# Mutations in a minibinder against a bacterial NifU domain protein

A loop cysteine, set among lysines and arginines, is the most distinctive residue of this binding site. It belongs to the target, a bacterial NIF system FeS cluster assembly NifU N-terminal domain-containing protein. Every structure and binding effect described here is computed, and none is measured.

Target sequence: MKVAEYVKQGLKNFVEAEEEGLKGSCTEGCHRVTVFVKKENGKVVDCKFNATKRCKKLLAITDYMCELVKKKGTEPTKEEILSLFPEEKERDKMENRADIALKALKEALS

Starting binder, 70 residues: NLIADIIEVQEDIIAATTELAETLLLKGFEPESGEYSFSEESIKQLEQEIRDDYKYLRELITELIIELNQ

A model of the two together, with the target as the first chain:
């Protein structure tokens, strides 16, 4: 699917304010992600985030990452995240945004 | 759809240009607190993002012109 379609459907895990739980963040230039994670029995059961609102790629990637980590209970791969967006032509930007999101999640889980 | 891709890139350019304008305006009223960072590097990266978007927009328009001539 396209990133614009994902964002238009509504972000499931976006929050405006700080959340309780394990926190991680990554900032690279003008792109920023903060992730808030809750675990039960060693598995992730909740994943919320805040990110740079103008960047649709970052928003969609981070929201889908949160969906995957809740489903798996553990960190997804970059390839698993990007597999939802095969129609996006700007692959280098998509990979960069996924790296930022995963760094924030890794910090939250560390 | 190529036209939808062009519209989306234009929306991205508008959003990034608006952020740049707001950042430059706030720099003119720069507060003493460290909470408002107007680093030259972050401005340069935002400008580079806008340039990249215009380059991609030009590529999409070129592709559209080619398709219309077929």
């Amino acid at each position: 699917m396209k990133v614009a379609e994902y964002v238009k459907q509504g972000l499931k895990n976006f929050v405006e304010a700080e959340e309780e739980g394990l926190k991680g963040s990554c900032t690279e230039g003008c792109h920023r992600v903060t992730v808030f994670v809750k675990k039960e029995n060693g598995k992730v059961v909740d994943c919320k985030f805040n990110a740079t609102k103008r960047c649709k790629k970052l928003l969609a990637i981070t929201d889908y990452m949160c969906e995957l980590v809740k489903k798996k209970g553990t960190e997804p791969t970059k390839e698993e995240i990007l597999s939802l967006f095969p129609e996006e032509k700007e692959r280098d930007k998509m990979e960069n945004r996924a790296d930022i999101a995963l760094k924030a999640l890794k910090e939250a889980l560390s | 759809n190529l036209i939808a891709d062009i519209i989306e890139v234009q929306e991205d350019i508008i959003a990034a240009t608006t952020e740049l304008a707001e950042t430059l305006l706030l720099k003119g009223f720069e507060p003493e607190s460290g909470e408002y960072s107007f680093s030259e590097e972050s401005i340069k990266q935002l400008e580079q993002e806008i340039r990249d978007d215009y380059k991609y927009l030009r590529e999409l328009i070129t592709e559209l012109i080619i398709e219309l001539n077929q």

Each variant is built on the best design so far, called the template, and compared with it. All mutations are in the binder.

## Y56T

Y56T, in helix 2, decreases predicted affinity. The tyrosine rests against target E90, and with threonine the binder cannot be placed with confidence. The smaller side chain probably cannot replace the ring's broad contact surface.

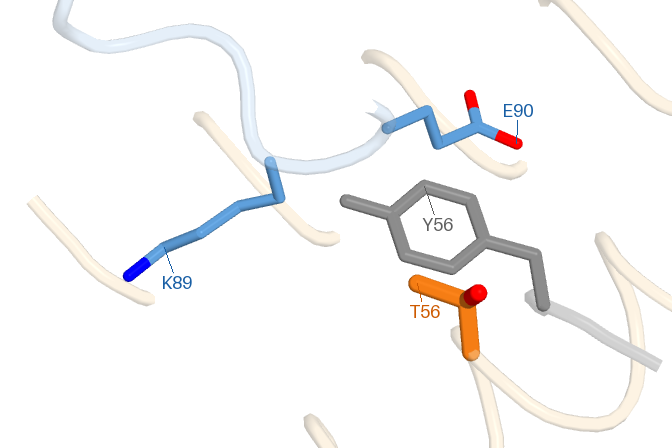
Y56T near target K89 and E90, with the old side chain gray, the new one orange and target residues blue. These views use one predicted model apiece and draw its polar contacts as dashes; a bond that most other predictions lack is treated as absent in the text.

## D5Y

D5Y comes out behind in the prediction. This helix 1 aspartate forms salt bridges with target K2 and K89, which a neutral tyrosine cannot do. That loss may explain why the variant has no reliable binding geometry.

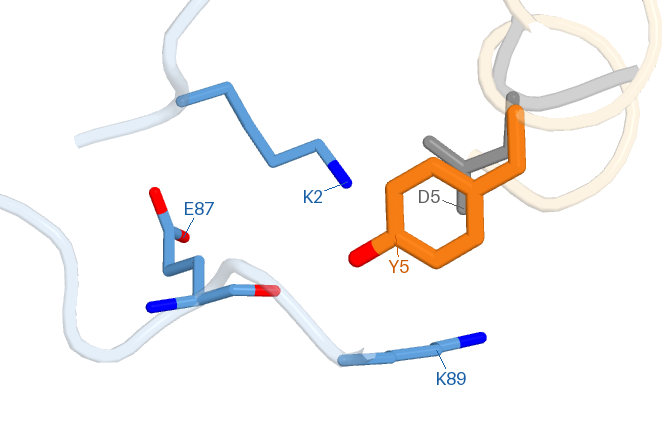
D5Y laid onto the template's pose, with target K2, E87 and K89.

## E8Q

E8Q, in helix 1, leaves predicted affinity about the same. Glutamine removes a negative charge near target E88, and binder D12 gains a salt bridge with target K57, but packing against target A4 dwindles to a graze. These effects may cancel, and the starting design remains the template.

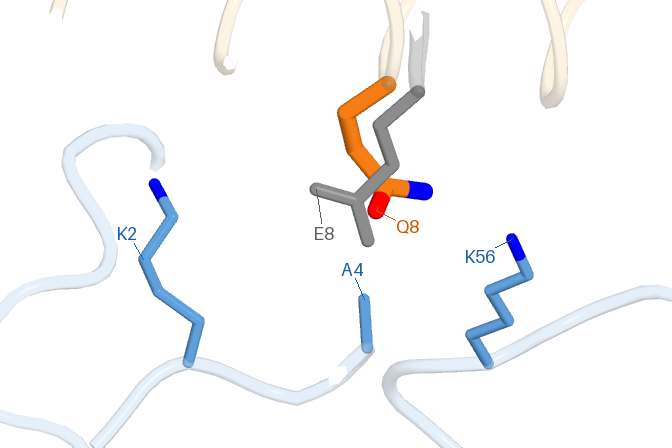
E8Q beside target K2, A4 and K56.

## D53E

D53E is predicted to be harmless, but brings no gain and is not kept. At this helix 2 position, either acid pairs with target K93 while lying near the like charge of target E90, so the extra length appears to change little.

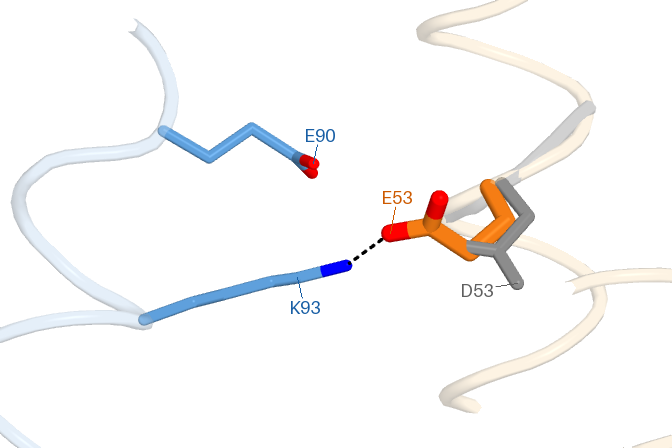
D53E with target E90 and K93.

## Q45S

With Q45S, in helix 2, predicted affinity increases. Glutamine lies against target G29, whereas serine contacts both G29 and the cysteine C30 and hydrogen bonds to the C30 backbone. A short side chain seems to put its polar group at a suitable distance from this loop. Q45S enters the template.

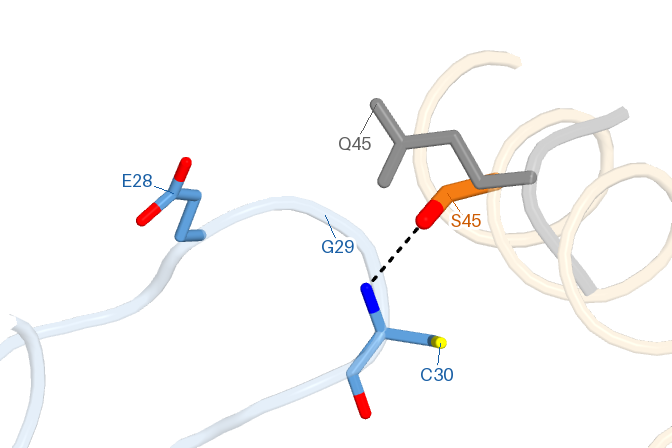
Q45S beside target E28, G29 and C30.

## E8N

E8N comes out ahead in the prediction and is carried forward. The glutamate sits near the like charge of target E88, while the neutral asparagine hydrogen bonds to target K56. Elsewhere, binder D12 gains a salt bridge with K56, binder L46 meets target R54, and binder E49 trades its hydrogen bond to target H31 for packing.

E8Q also removes the charge, without benefit, so the shorter amide's geometry may be what matters, although the two mutations are made on different templates.

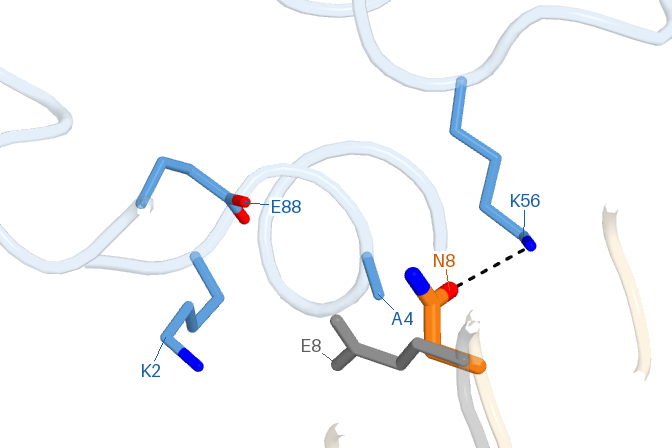
E8N among target K2, A4, K56 and E88.

## D52P

D52P is predicted to be very harmful. The aspartate leans on target K93 and forms a salt bridge with it, while the proline variant yields no dependable complex. Proline lacks both the charge and a backbone amide hydrogen, so it may distort helix 2 as well as remove the ion pair.

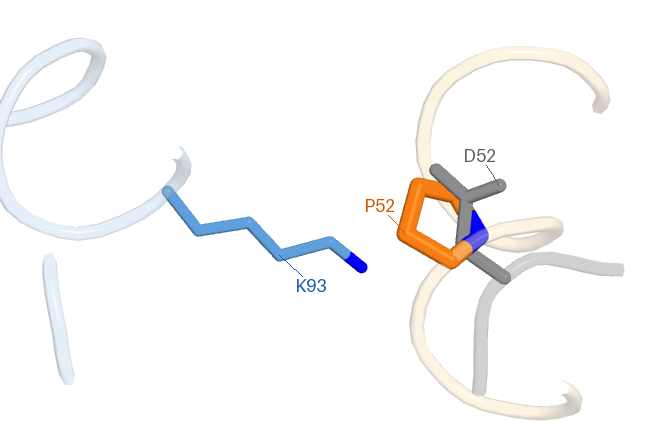
D52P overlaid on the template's pose, with target K93.

## A15L

A15L, in helix 1, comes out about level in the prediction and is not adopted. Alanine only brushes target R54, and leucine packs against it. The contacts do not explain why this brings no gain.

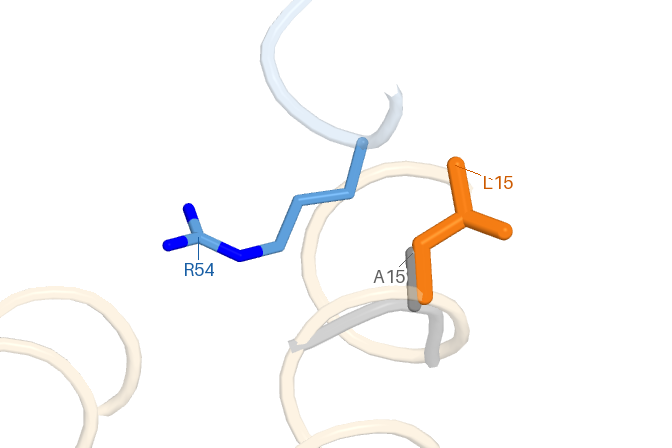
A15L next to target R54.

## E11R

Predicted affinity decreases sharply with E11R. The helix 1 glutamate forms a salt bridge with target K56, and with arginine the binder's placement becomes uncertain. Reversing the charge probably turns attraction into repulsion.

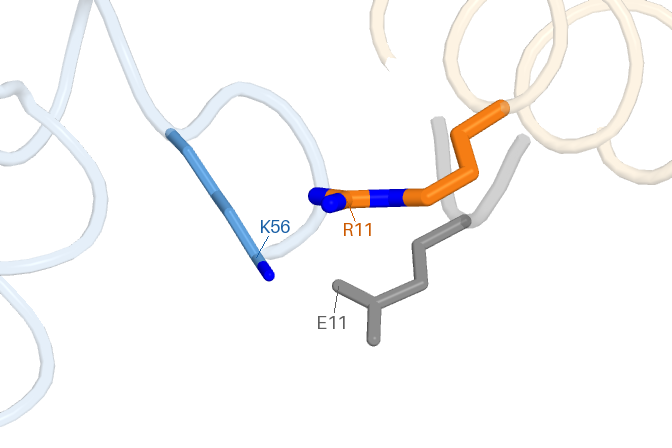
E11R with target K56.

## Y56T on the Q45S + E8N template

On this template, Y56T is inferior by the score. Threonine hardly reaches target E90, where tyrosine packs, and binder N8 loses its hydrogen bond to target K56. Binder D53 is no longer near the like charge of E90, but any relief seems insufficient. Both templates favor the ring over threonine.

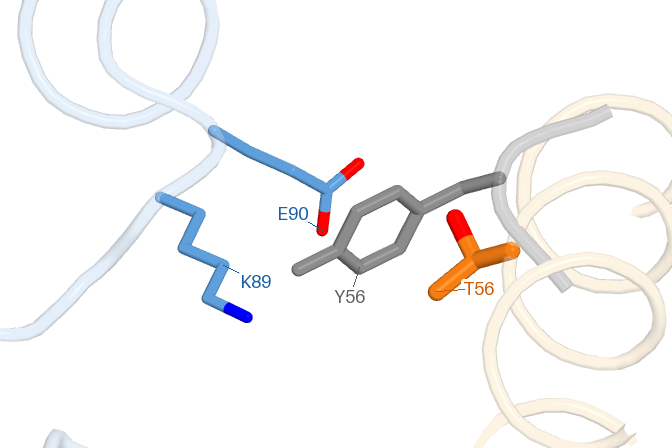
Y56T shown with target K89 and E90.

## L46A

L46A, in helix 2, comes out far behind in the prediction. Leucine lies against target C30 and R54, and alanine keeps only the C30 contact. The hydrogen bond from binder N8 to target K56 also disappears. Leucine's nonpolar bulk plausibly fills the space between cysteine and arginine and steadies the wider interface.

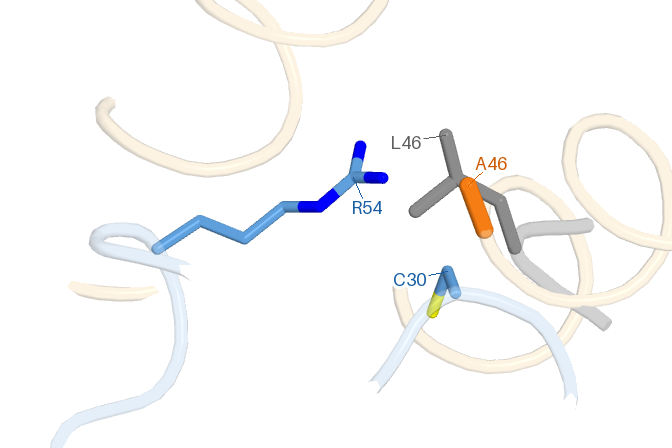
L46A beside target C30 and R54.

## S37E

S37E, in the binder's loop, is superior by the score and joins the template. Serine has no lasting contact with the target, and glutamate only skims target R32. However, the neighboring binder Y36 now settles against target T27 and G29 and hydrogen bonds to the G29 backbone. The benefit may therefore be indirect, with attraction toward R32 helping to position the loop.

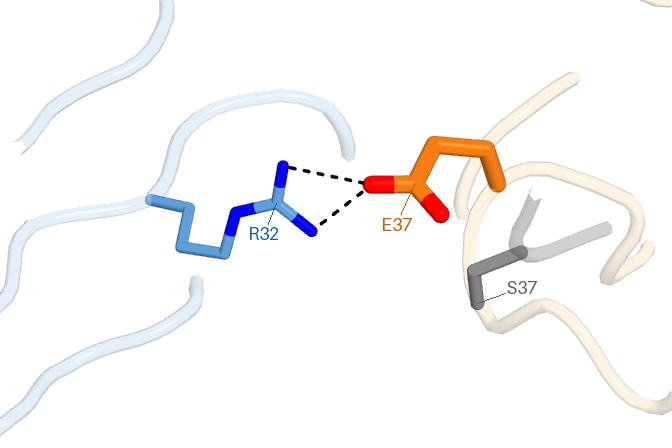
S37E near target R32.

## D52Y

D52Y decreases predicted affinity. Tyrosine preserves the packing against target K93 but gives up the salt bridge, and binder E49 stops resting on target H31. Like the proline result, this suggests that the negative charge contributes here.

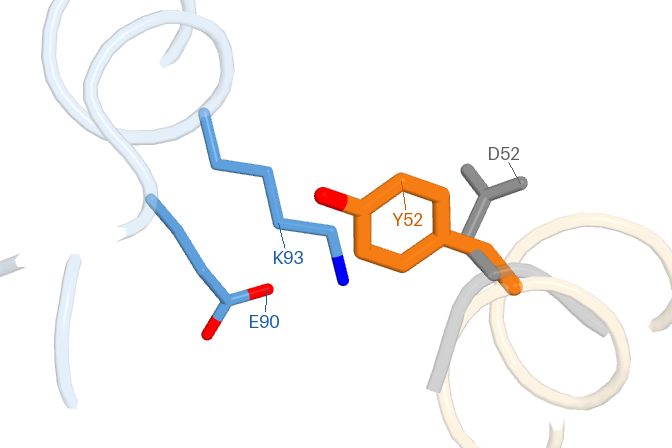
D52Y with target E90 and K93.

## E49Q

By the score, E49Q is far inferior. In the template, this helix 2 glutamate lies against target H31 and forms salt bridges with target K93 and R97. The glutamine variant finds no convincing bound arrangement. Since the two side chains are nearly the same shape, lost charge is the likely cause.

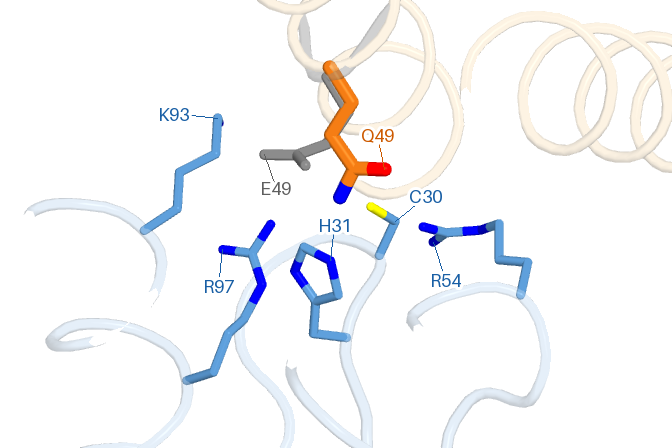
E49Q laid onto the template's pose, among target C30, H31, R54, K93 and R97.

## E11Q

E11Q is predicted to be harmful. The salt bridge with target K56 gives way to a glancing contact. The penalty is milder than that of E11R on its earlier template, as expected if removing an attraction costs less than reversing it.

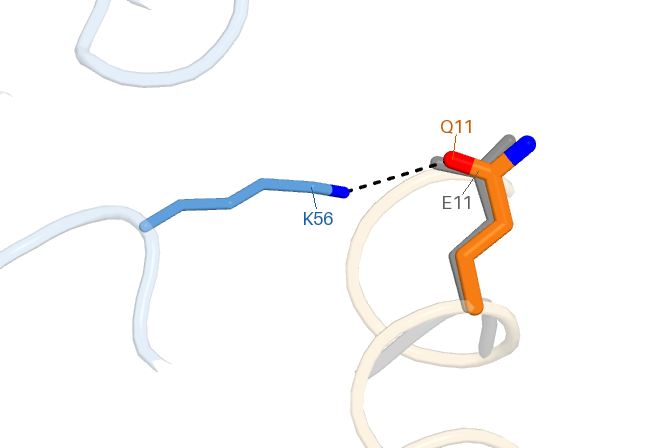
E11Q beside target K56.

## S42N

Predicted affinity is essentially unchanged by S42N, in helix 2. Serine lightly touches target G29 and C30, while asparagine sits more fully against C30. That contact apparently adds little, and the template keeps serine.

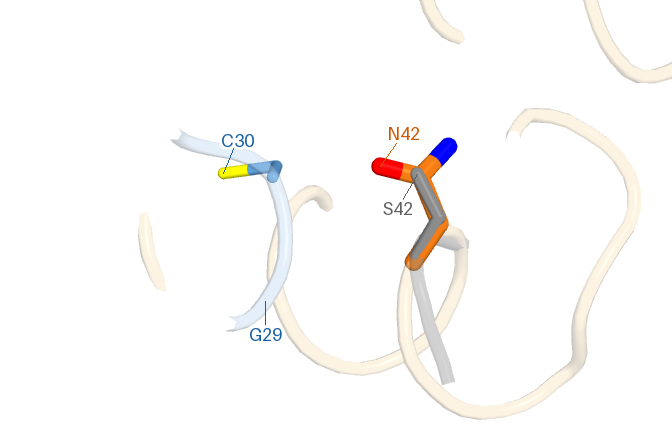
S42N near target G29 and C30.

## E49W

E49W greatly decreases predicted affinity, and the variant cannot be positioned reliably. Tryptophan cannot reproduce the salt bridges with target K93 and R97. Its bulk may also crowd the site, although E49Q suggests that losing the charge is enough for a large penalty.

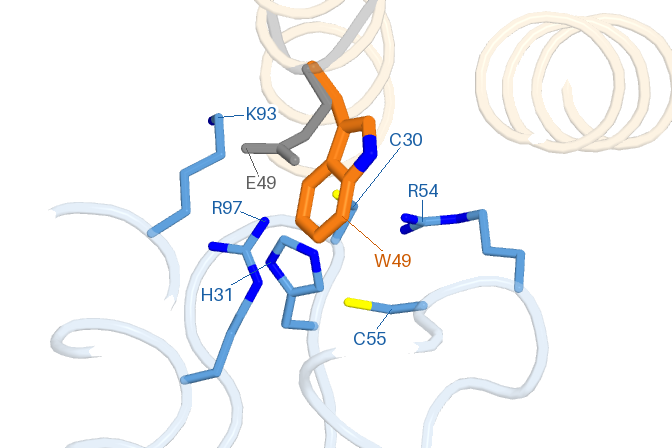
E49W overlaid on the template's pose, with target C30, H31, R54, C55, K93 and R97.

## E11L

In the prediction, E11L comes out behind. Leucine drops the salt bridge with target K56 and finds no stable contact in its place. Binder N8 also loses its hydrogen bond to K56, and binder D52 loses both packing and ion pairing with target K93. All the replacements tried at position 11 point to a preference for an acid.

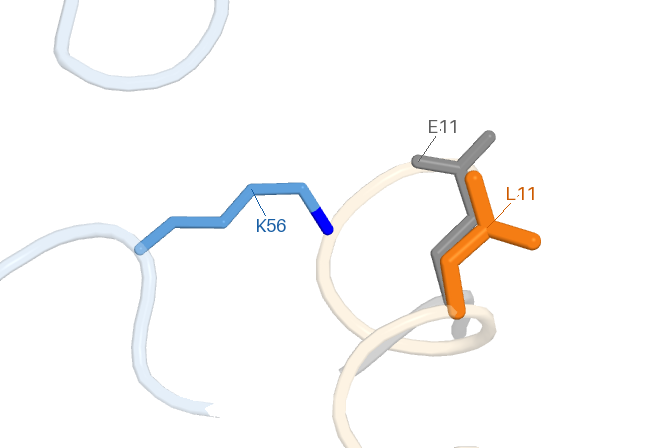
E11L with target K56.

## E41S

E41S, in helix 2, is inferior by the score. Glutamate makes only marginal contact with target G29, and serine makes none that persists, so the contacts explain little. Serine's weaker tendency to form helices, or lost long-range attraction to the basic site, could contribute.

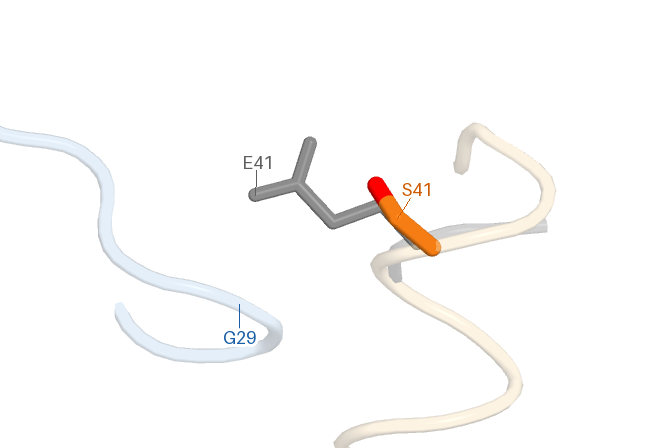
E41S near target G29.

## E8N + S37E + Q45S

The best design carries E8N + S37E + Q45S. It comes out far ahead of the start in the prediction, and its interface is modelled with confidence.

Final binder: NLIADIINVQEDIIAATTELAETLLLKGFEPESGEYEFSEESIKSLEQEIRDDYKYLRELITELIIELNQ

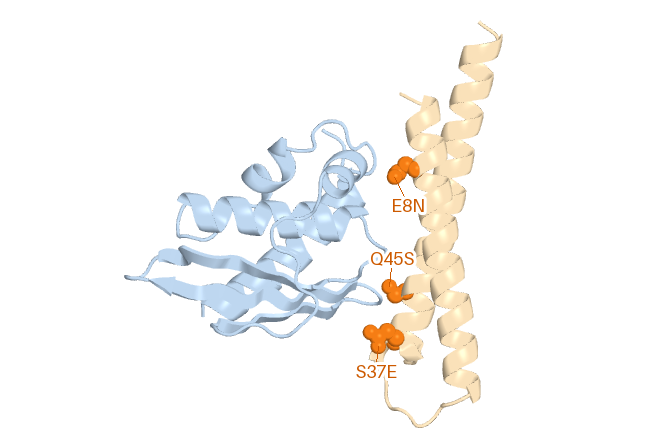
The final complex, with the target pale blue, the binder pale orange and the side chains that differ from the start as orange spheres.

## What this target wants from a binder

The predictions favor binder acids facing the target's basic residues: E49 toward K93 and R97, E11 toward K56, D52 toward K93, and D5 toward K2 and K89. Binder D12 and E19 also pair with target K56 and R54, respectively, though no variant tests them. At binder position 8, near the acidic target E88, a short neutral asparagine that hydrogen bonds to K56 is preferred.

Around target C30, they favor a close fit, with a small hydrogen-bonding serine at binder position 45 and a bulky nonpolar leucine at 46. They also favor glutamate at 37, which accompanies packing of binder Y36 against target T27 and G29, and tyrosine at 56 against target E90.

They disfavor neutralizing or reversing the acids at binder positions 5, 11, 49 and 52, shrinking L46 or Y56, replacing E41 with serine, and putting proline into helix 2 at position 52. The larger side chains tried at 15, 42 and 53 are tolerated but bring no predicted gain.